The binder covers a mostly helical surface, broken by short loops, on a tetratricopeptide repeat protein from Cytophagales. All structures and binding effects here are computed rather than measured, and they may be mistaken.

Target sequence: MINSLFASLLLTSAVPAAETEAHSPYALPTLRRHFRQAAQDEAASRQFHQLMSQYTAQDAVVLAYKAASEAILAKHTGGLFDKLDRVKAAGRQFEQAVALDPRHPEIRFLRFSVESNLPGFLGASKHVEEDKHLLVQTLLSHPKSGMDAEGFQVVRDYLLRGNHLTDEQAERLRKLPQ

Starting binder: DDDDDDENDPLGLGKALKRDAKLDVKNFKKAKKARAEGLSNLTDAEFEWMRALAEFAKEYLKRMQ

The predicted pose of the binder on its target:
């Protein structure tokens, strides 16, 4: 809930720390917030990229956010060629993340969000329809698909905001319970 | 459907790529003019690099249509 400071504390339940609630910089709610802010703001995109450049472990979802941070930073990289080079690097990083967890819907969502904005002739957007299909099925199966409530809201809102869905798909997604 | 750029390109990546392609073309036109007028400080290699970037950018813009 609200992260206040019992922190305290001594909690899990099992207890607790003397400190406030601990935050991992790579916890999923934190990564989702960074992604949203980076999409909107150059300084945020640089901060997110810097955070992700320090990640050295192998959690598939965190690696997908690292790939996404690379792609978003490309927006602010000077020159068409260097921008495209950074996008290709992000694609290789997405390949690594997908290899570790091939059907994870949040990984596929991040790849979709990058690839769906690229012209098809670049050969860097060959997964758009595949990822969209998986995402729509995941949303329609929520909560049985295993996606958490925040993840569901993020993915649904993204797909509805863009022009990626047929009118029928969009109607079905708008009617889903939270 | 260009009016929905933010809805179809929420990350702004496609817009940024297109903007930089246009700038690469424009910058080479300026470099060509400066060289023809004897005002360029570019080496031959730098000029050819700018030409290559502009040619790539022109193809990018052509395929975007």

Every change is made in the binder. Each design is compared with the parent sequence, meaning the best one so far.

## Design 1: positions 19 and 57

The starting binder has no reliable placement on the target, so its contacts are unknown. What follows from changing arginine 19 to glutamine and alanine 57 to proline?

Prediction: The pair is disfavored by the calculation, and placement stays uncertain. Proline lacks a backbone NH and may disrupt the binder's third helix, though its effect is not isolated.

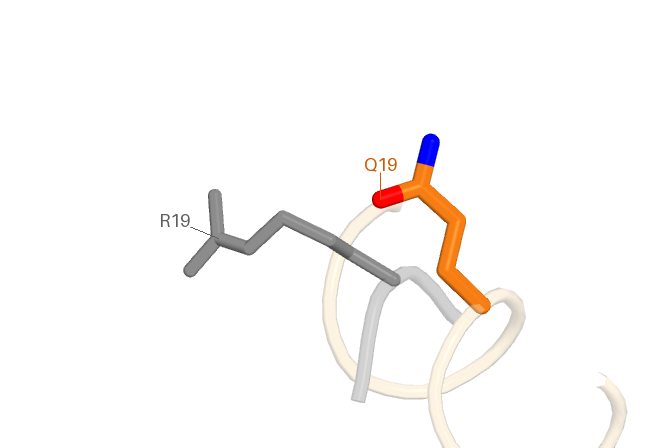
Arginine 19 to glutamine, with old side chains gray, new ones orange and target residues blue in the close-ups, though none is near enough to draw here. Dashes in these pictures mark polar contacts in a single prediction; the discussion ignores those that don't recur across predictions.

## Design 2: positions 21 and 60

Still without known contacts, how does the binder respond to changing alanine 21 to phenylalanine and tyrosine 60 to leucine?

Prediction: It is predicted to bind worse. No dependable pose emerges, so contacts cannot explain why.

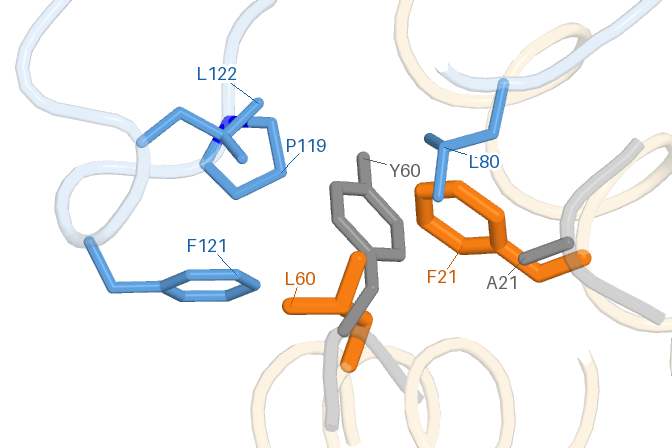
Alanine 21 to phenylalanine and tyrosine 60 to leucine, with target Leu80, Pro119, Phe121 and Leu122.

## Design 3: positions 14 and 16

What about glycine 14 to valine and alanine 16 to aspartate, both in the second helix and without established partners?

Prediction: This design underperforms in silico and remains unplaced. Both new residues form helices less readily than alanine, but the cause is unresolved.

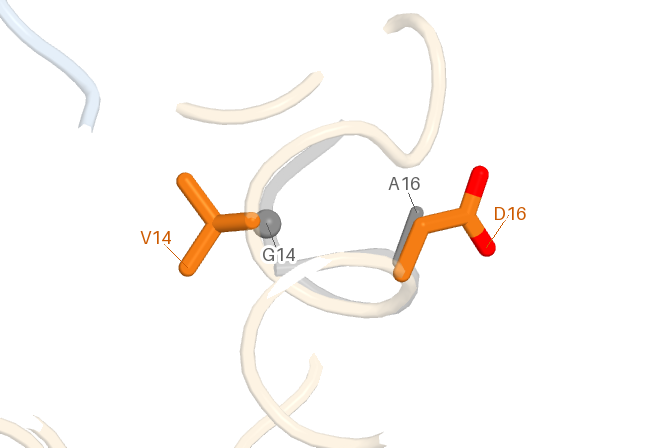
Glycine 14 to valine and alanine 16 to aspartate, with no target residue close enough to show.

## Design 4: position 16

Binder Ala16 still has no known partner. What does alanine 16 to valine do alone?

Prediction: It is predicted to improve binding, and this design becomes the parent sequence. The binder now has a credible pose, with Val16 against target Lys75 and Lys83. Valine may help by covering the hydrocarbon stems of these lysines.

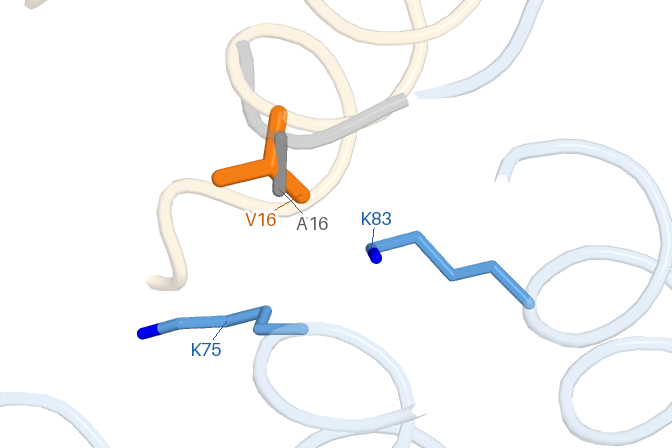
Alanine 16 to valine, with target Lys75 and Lys83.

## Design 5: positions 8 and 13

Binder Asn8 rests on target Gly162 and Asn163, and Leu13 on target Val87 and Leu118. What happens on changing asparagine 8 to glutamate and leucine 13 to aspartate?

Prediction: The result is a large predicted loss, and the pose becomes unreliable. Burying a carboxylate among nonpolar side chains is a likely cost, although Glu8 may contribute.

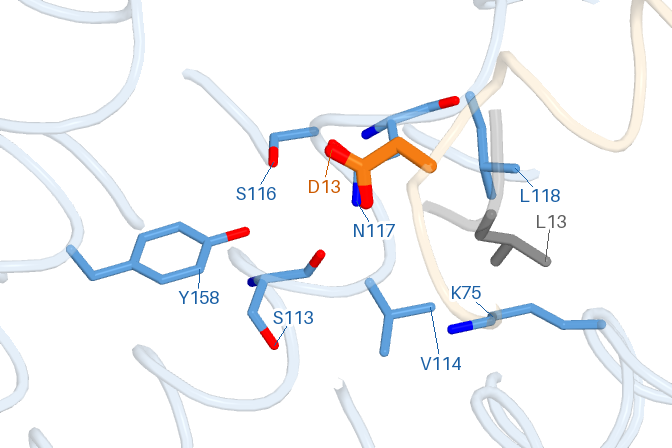
Leucine 13 to aspartate, overlaid on the parent pose near target Val114, Asn117 and Leu118.

## Design 6: positions 53 and 56

In the third helix, Leu53 grazes target Phe81, while Phe56 lies against target Leu80, Phe81 and Leu84. How do leucine 53 to alanine and phenylalanine 56 to tryptophan fare?

Prediction: They are predicted to impair binding, leaving no trustworthy pose. Tryptophan may be too bulky for this patch, or alanine too short to support the contact.

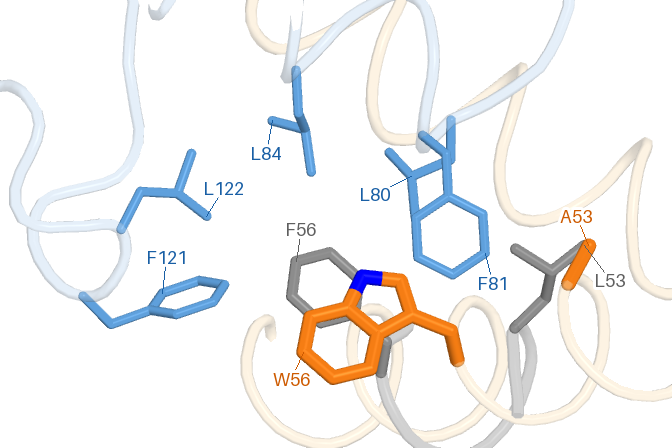
Leucine 53 to alanine and phenylalanine 56 to tryptophan, with target Leu80, Phe81 and Leu84.

## Design 7: position 53

Given that binder Leu53 only brushes target Phe81, what is the effect of leucine 53 to glutamine?

Prediction: Predicted binding is about unchanged, so the parent sequence stays. Gln53 settles against target Phe81, while binder Tyr60 loses target Leu84. The two shifts may offset each other.

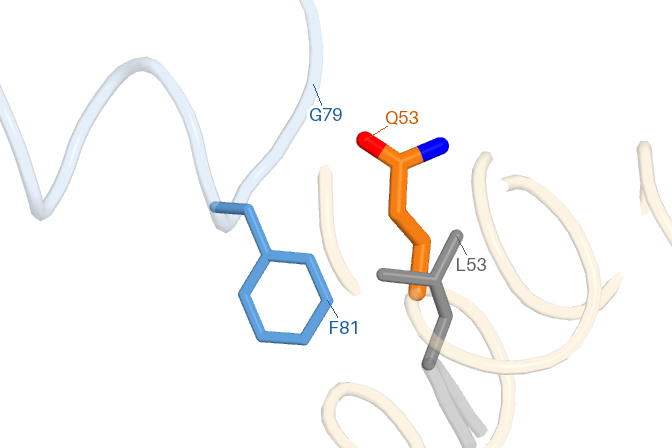
Leucine 53 to glutamine, with target Gly79 and Phe81.

## Design 8: positions 14 and 16

Binder Gly14 lightly touches target Asn117, and Val16 meets target Lys75 and Lys83. What comes of glycine 14 to asparagine with valine 16 to alanine?

Prediction: The pair is favored by the calculation and carried forward. Asn14 forms a backbone-to-backbone hydrogen bond with target Asn117, and Ala16 keeps both lysine contacts. Binder Asp20 and Asp24 gain hydrogen bonds to the backbone of target Gly79 and Leu80, respectively. Met64 reaches target Phe121, while Asp9 leaves target Asn117.

Restoring alanine leaves Asn14 as the only difference from the start, which suggests that it helps seat the binder without needing Val16.

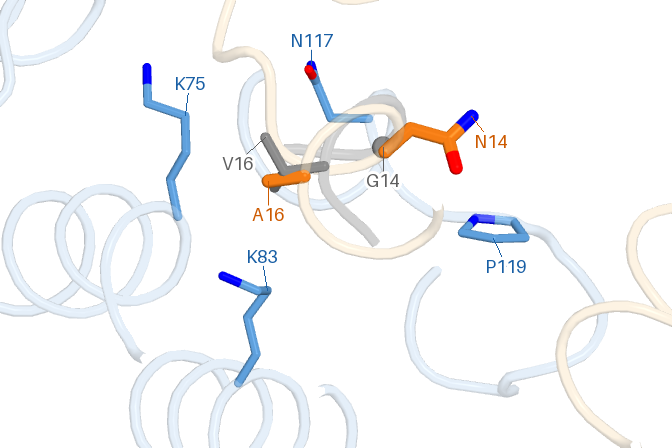
Glycine 14 to asparagine and valine 16 to alanine, with target Lys75, Lys83 and Asn117.

## Design 9: positions 4 and 20

Binder Asp4 has no lasting contact. Asp20 lies against target Gly79 and Lys83, hydrogen bonding to the first's backbone and forming a salt bridge with the second. What follows from aspartate 4 to glutamate and aspartate 20 to alanine?

Prediction: This is a large predicted gain, and both changes are kept. Ala20 fits against target Gly79, Leu80 and Lys83, while Glu4 stays free. Binder Leu13 loses target Lys75, and Ala16 loses target Lys83. Position 20 is the likelier source, though not tested alone: alanine favors helices and avoids the cost of stripping water from a charge, which may outweigh the lost salt bridge.

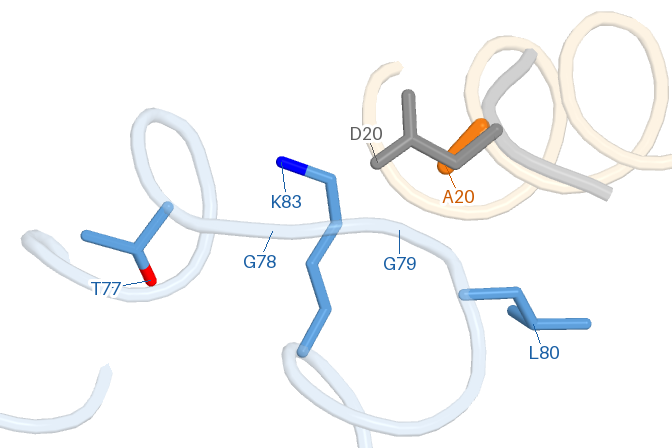
Aspartate 20 to alanine, with target Gly79, Leu80 and Lys83.

## Design 10: positions 10 and 57

Pro10, in a binder loop, sits on target Tyr158, and Ala57 skims target Leu80. How does the calculation treat proline 10 to alanine and alanine 57 to glutamate?

Prediction: It strongly disfavors them. Ala10 keeps target Tyr158 and adds a backbone hydrogen bond to target Asn117, while Glu57 presses on target Leu80. Binder Phe56 loses target Leu80 and Leu84, and Leu13 shifts from target Val87 to Lys75 and Val114. A looser loop or a charge crowding the nonpolar patch could be responsible.

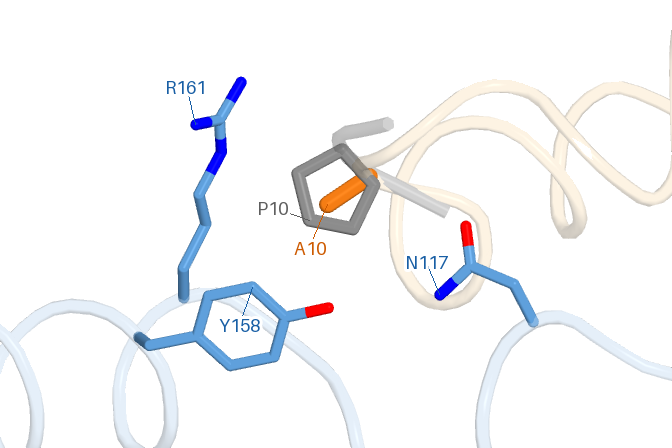
Proline 10 to alanine, with target Asn117, Tyr158 and Arg161.

## Design 11: positions 17 and 60

Binder Leu17 contacts target Leu80, Lys83 and Leu84, while Tyr60 spans target Leu80, Leu84, Phe121 and Leu122. What do leucine 17 to aspartate and tyrosine 60 to tryptophan do?

Prediction: The design is predicted to bind far worse and has no reliable pose. Aspartate beside two leucines probably buries a charge, and the larger ring may also fit poorly.

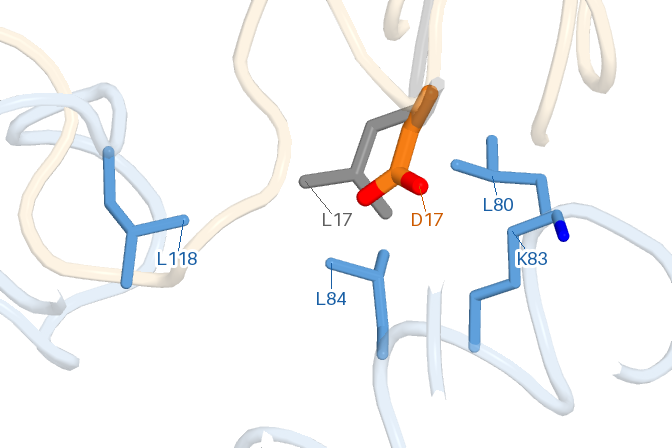
Leucine 17 to aspartate, overlaid on the parent pose beside target Leu80, Lys83 and Leu84.

## Design 12: positions 49 and 53

Binder Trp49 has no persistent partner, and Leu53 now rests on target Phe81. What results from tryptophan 49 to tyrosine with leucine 53 to glutamine?

Prediction: This design outperforms in silico and becomes the parent sequence. Tyr49 touches target Phe81 and hydrogen bonds to target Asp82. Gln53 contacts target Gly79 and Phe81 and hydrogen bonds to the backbone of target Leu80 and Phe81. Binder Ala52 also reaches that phenylalanine, while Ala20 loses target Gly79 and Tyr60 loses target Leu84.

Gln53 alone was neutral in an earlier parent, so the gain may depend on Tyr49 or on the intervening changes.

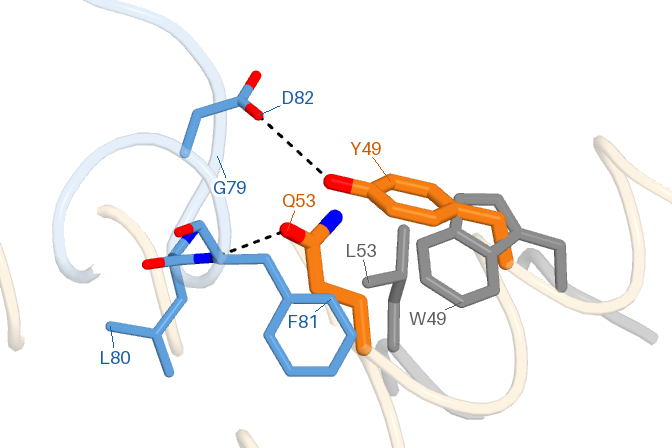
Tryptophan 49 to tyrosine and leucine 53 to glutamine, with target Gly79, Leu80, Phe81 and Asp82.

## Design 13: positions 53 and 64

Binder Gln53 bonds to the target backbone, and Met64 covers target Pro119 and Phe121. What about glutamine 53 to glutamate and methionine 64 to alanine?

Prediction: The calculation finds little difference, and neither change is kept. Glu53 preserves glutamine's contacts, plausibly because it has the same reach and also accepts hydrogen bonds. Ala64 retains only target Phe121, while binder Glu7 gains target Arg161.

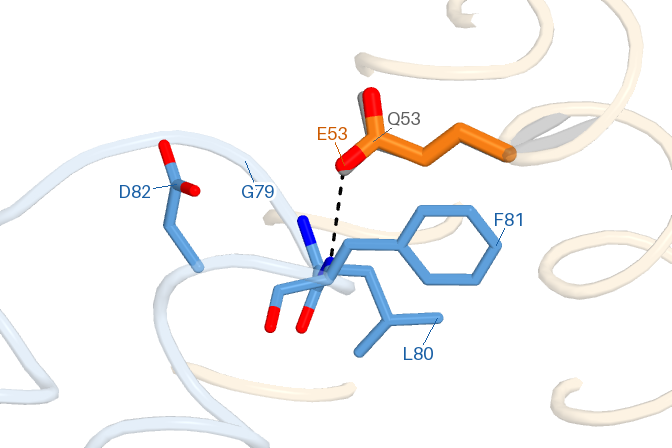
Glutamine 53 to glutamate, with target Gly79, Leu80, Phe81 and Asp82.

## Design 14: position 7

Glu7, in the first helix, only grazes target Arg161 and Gly162. What does glutamate 7 to aspartate do?

Prediction: It is roughly neutral in silico, and the parent sequence stands. Asp7 makes the same faint contacts, though binder Ala20 loses target Leu80. Side-chain length probably matters little at this edge.

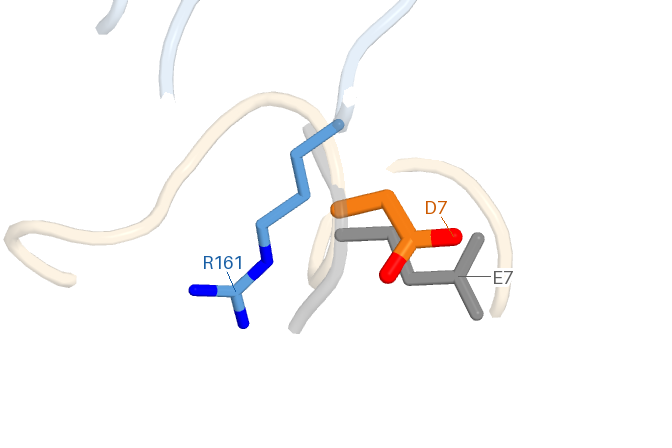
Glutamate 7 to aspartate, with target Arg161.

## Design 15: position 53

Binder Gln53 hydrogen bonds to the backbone of target Leu80 and Phe81. How does glutamine 53 to histidine compare?

Prediction: It is predicted to impair binding. His53 touches target Phe81 but makes neither hydrogen bond. Binder Tyr49 and Ala52 lose their target contacts, although Tyr60 regains target Leu84. The rigid ring probably cannot reach the backbone as glutamine and glutamate do.

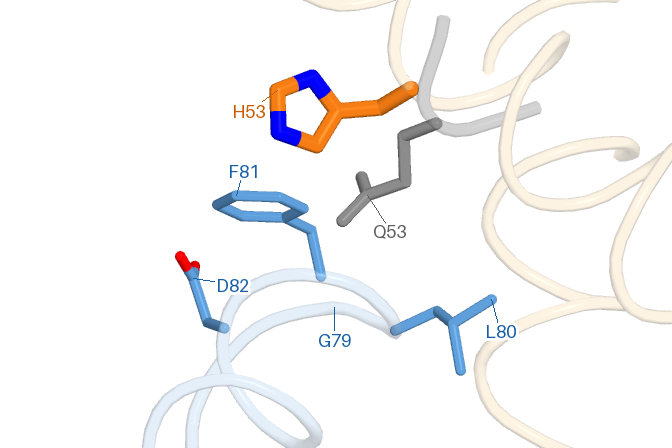
Glutamine 53 to histidine, with target Gly79, Leu80, Phe81 and Asp82.

## Design 16: positions 57 and 60

Binder Ala57 brushes target Leu80, and Tyr60 covers target Leu80, Pro119, Phe121 and Leu122. What follows from alanine 57 to arginine and tyrosine 60 to leucine?

Prediction: The design underperforms badly in silico. Arg57 lies on target Leu80 and Phe81, while Leu60 keeps only target Leu80 and Phe121. Binder Asp24 loses its hydrogen bond, Tyr49 leaves target Phe81, and Leu13 trades target Val87 for Lys75. Crowding at 57 and reduced coverage at 60 are both plausible causes.

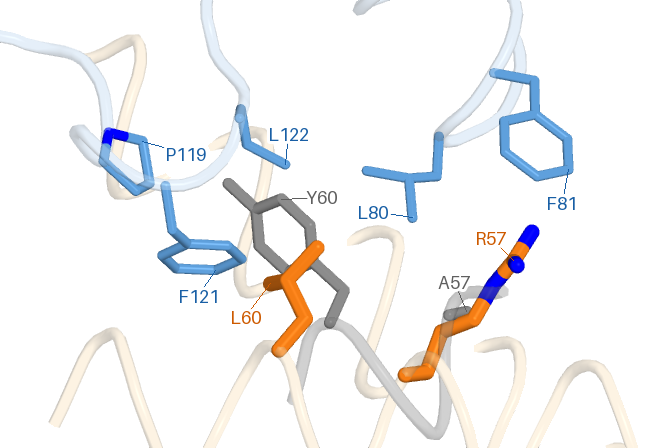
Alanine 57 to arginine and tyrosine 60 to leucine, with target Leu80, Phe81, Pro119, Phe121 and Leu122.

## Design 17: positions 21 and 64

Binder Ala21 just reaches target Leu80, and Met64 rests on target Pro119 and Phe121. What comes of alanine 21 to methionine and methionine 64 to valine?

Prediction: A large loss is predicted, with no dependable pose. Since alanine was tolerated at 64, shortening alone is an unlikely explanation. Met21 may crowd the interface, or branched valine may suit the helix poorly.

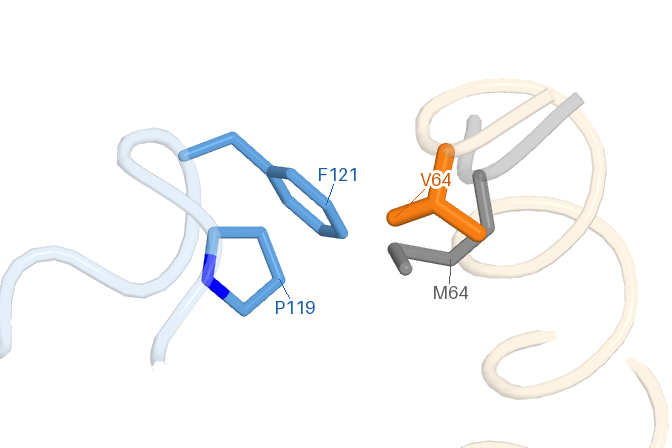
Methionine 64 to valine, with target Pro119 and Phe121.

## What the predictions favor

Design 12 is the best overall, with a confidently modelled interface and far better predicted binding than the start. It carries Glu4, Asn14, Ala20, Tyr49 and Gln53.

Final binder: DDDEDDENDPLGLNKALKRAAKLDVKNFKKAKKARAEGLSNLTDAEFEYMRAQAEFAKEYLKRMQ

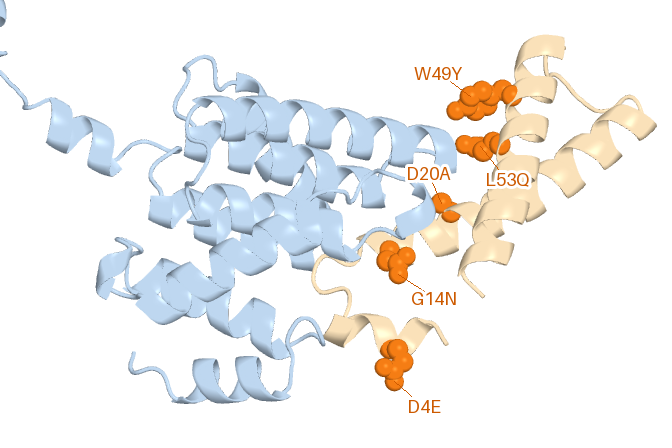
The final complex, with the target pale blue, the binder pale orange and side chains that differ from the start as orange spheres.

The predictions favor nonpolar cover for the target's Leu80, Phe81 and Leu84, supplied by binder Leu17 and Phe56. Binder Tyr60 extends this cover to target Pro119, Phe121 and Leu122. Nearby, Leu13 meets target Val87 and Leu118, Leu11 meets target Phe35 and Val114, and Pro10 meets target Tyr158.

Favored polar groups have specific partners: binder Tyr49 bonds to target Asp82, while Asp24 and a glutamine or glutamate at 53 bond to the target backbone. Asparagine appears useful at 14, and small side chains suit 16, 20, 21 and 57. Positions 7 and 64 allow some variation.

The calculation disfavors histidine at 53. It also argues against aspartate at 13 or 17, bulk at 21 or 57, tryptophan at 56, and leucine or tryptophan at 60, though each of these was tested only alongside another change.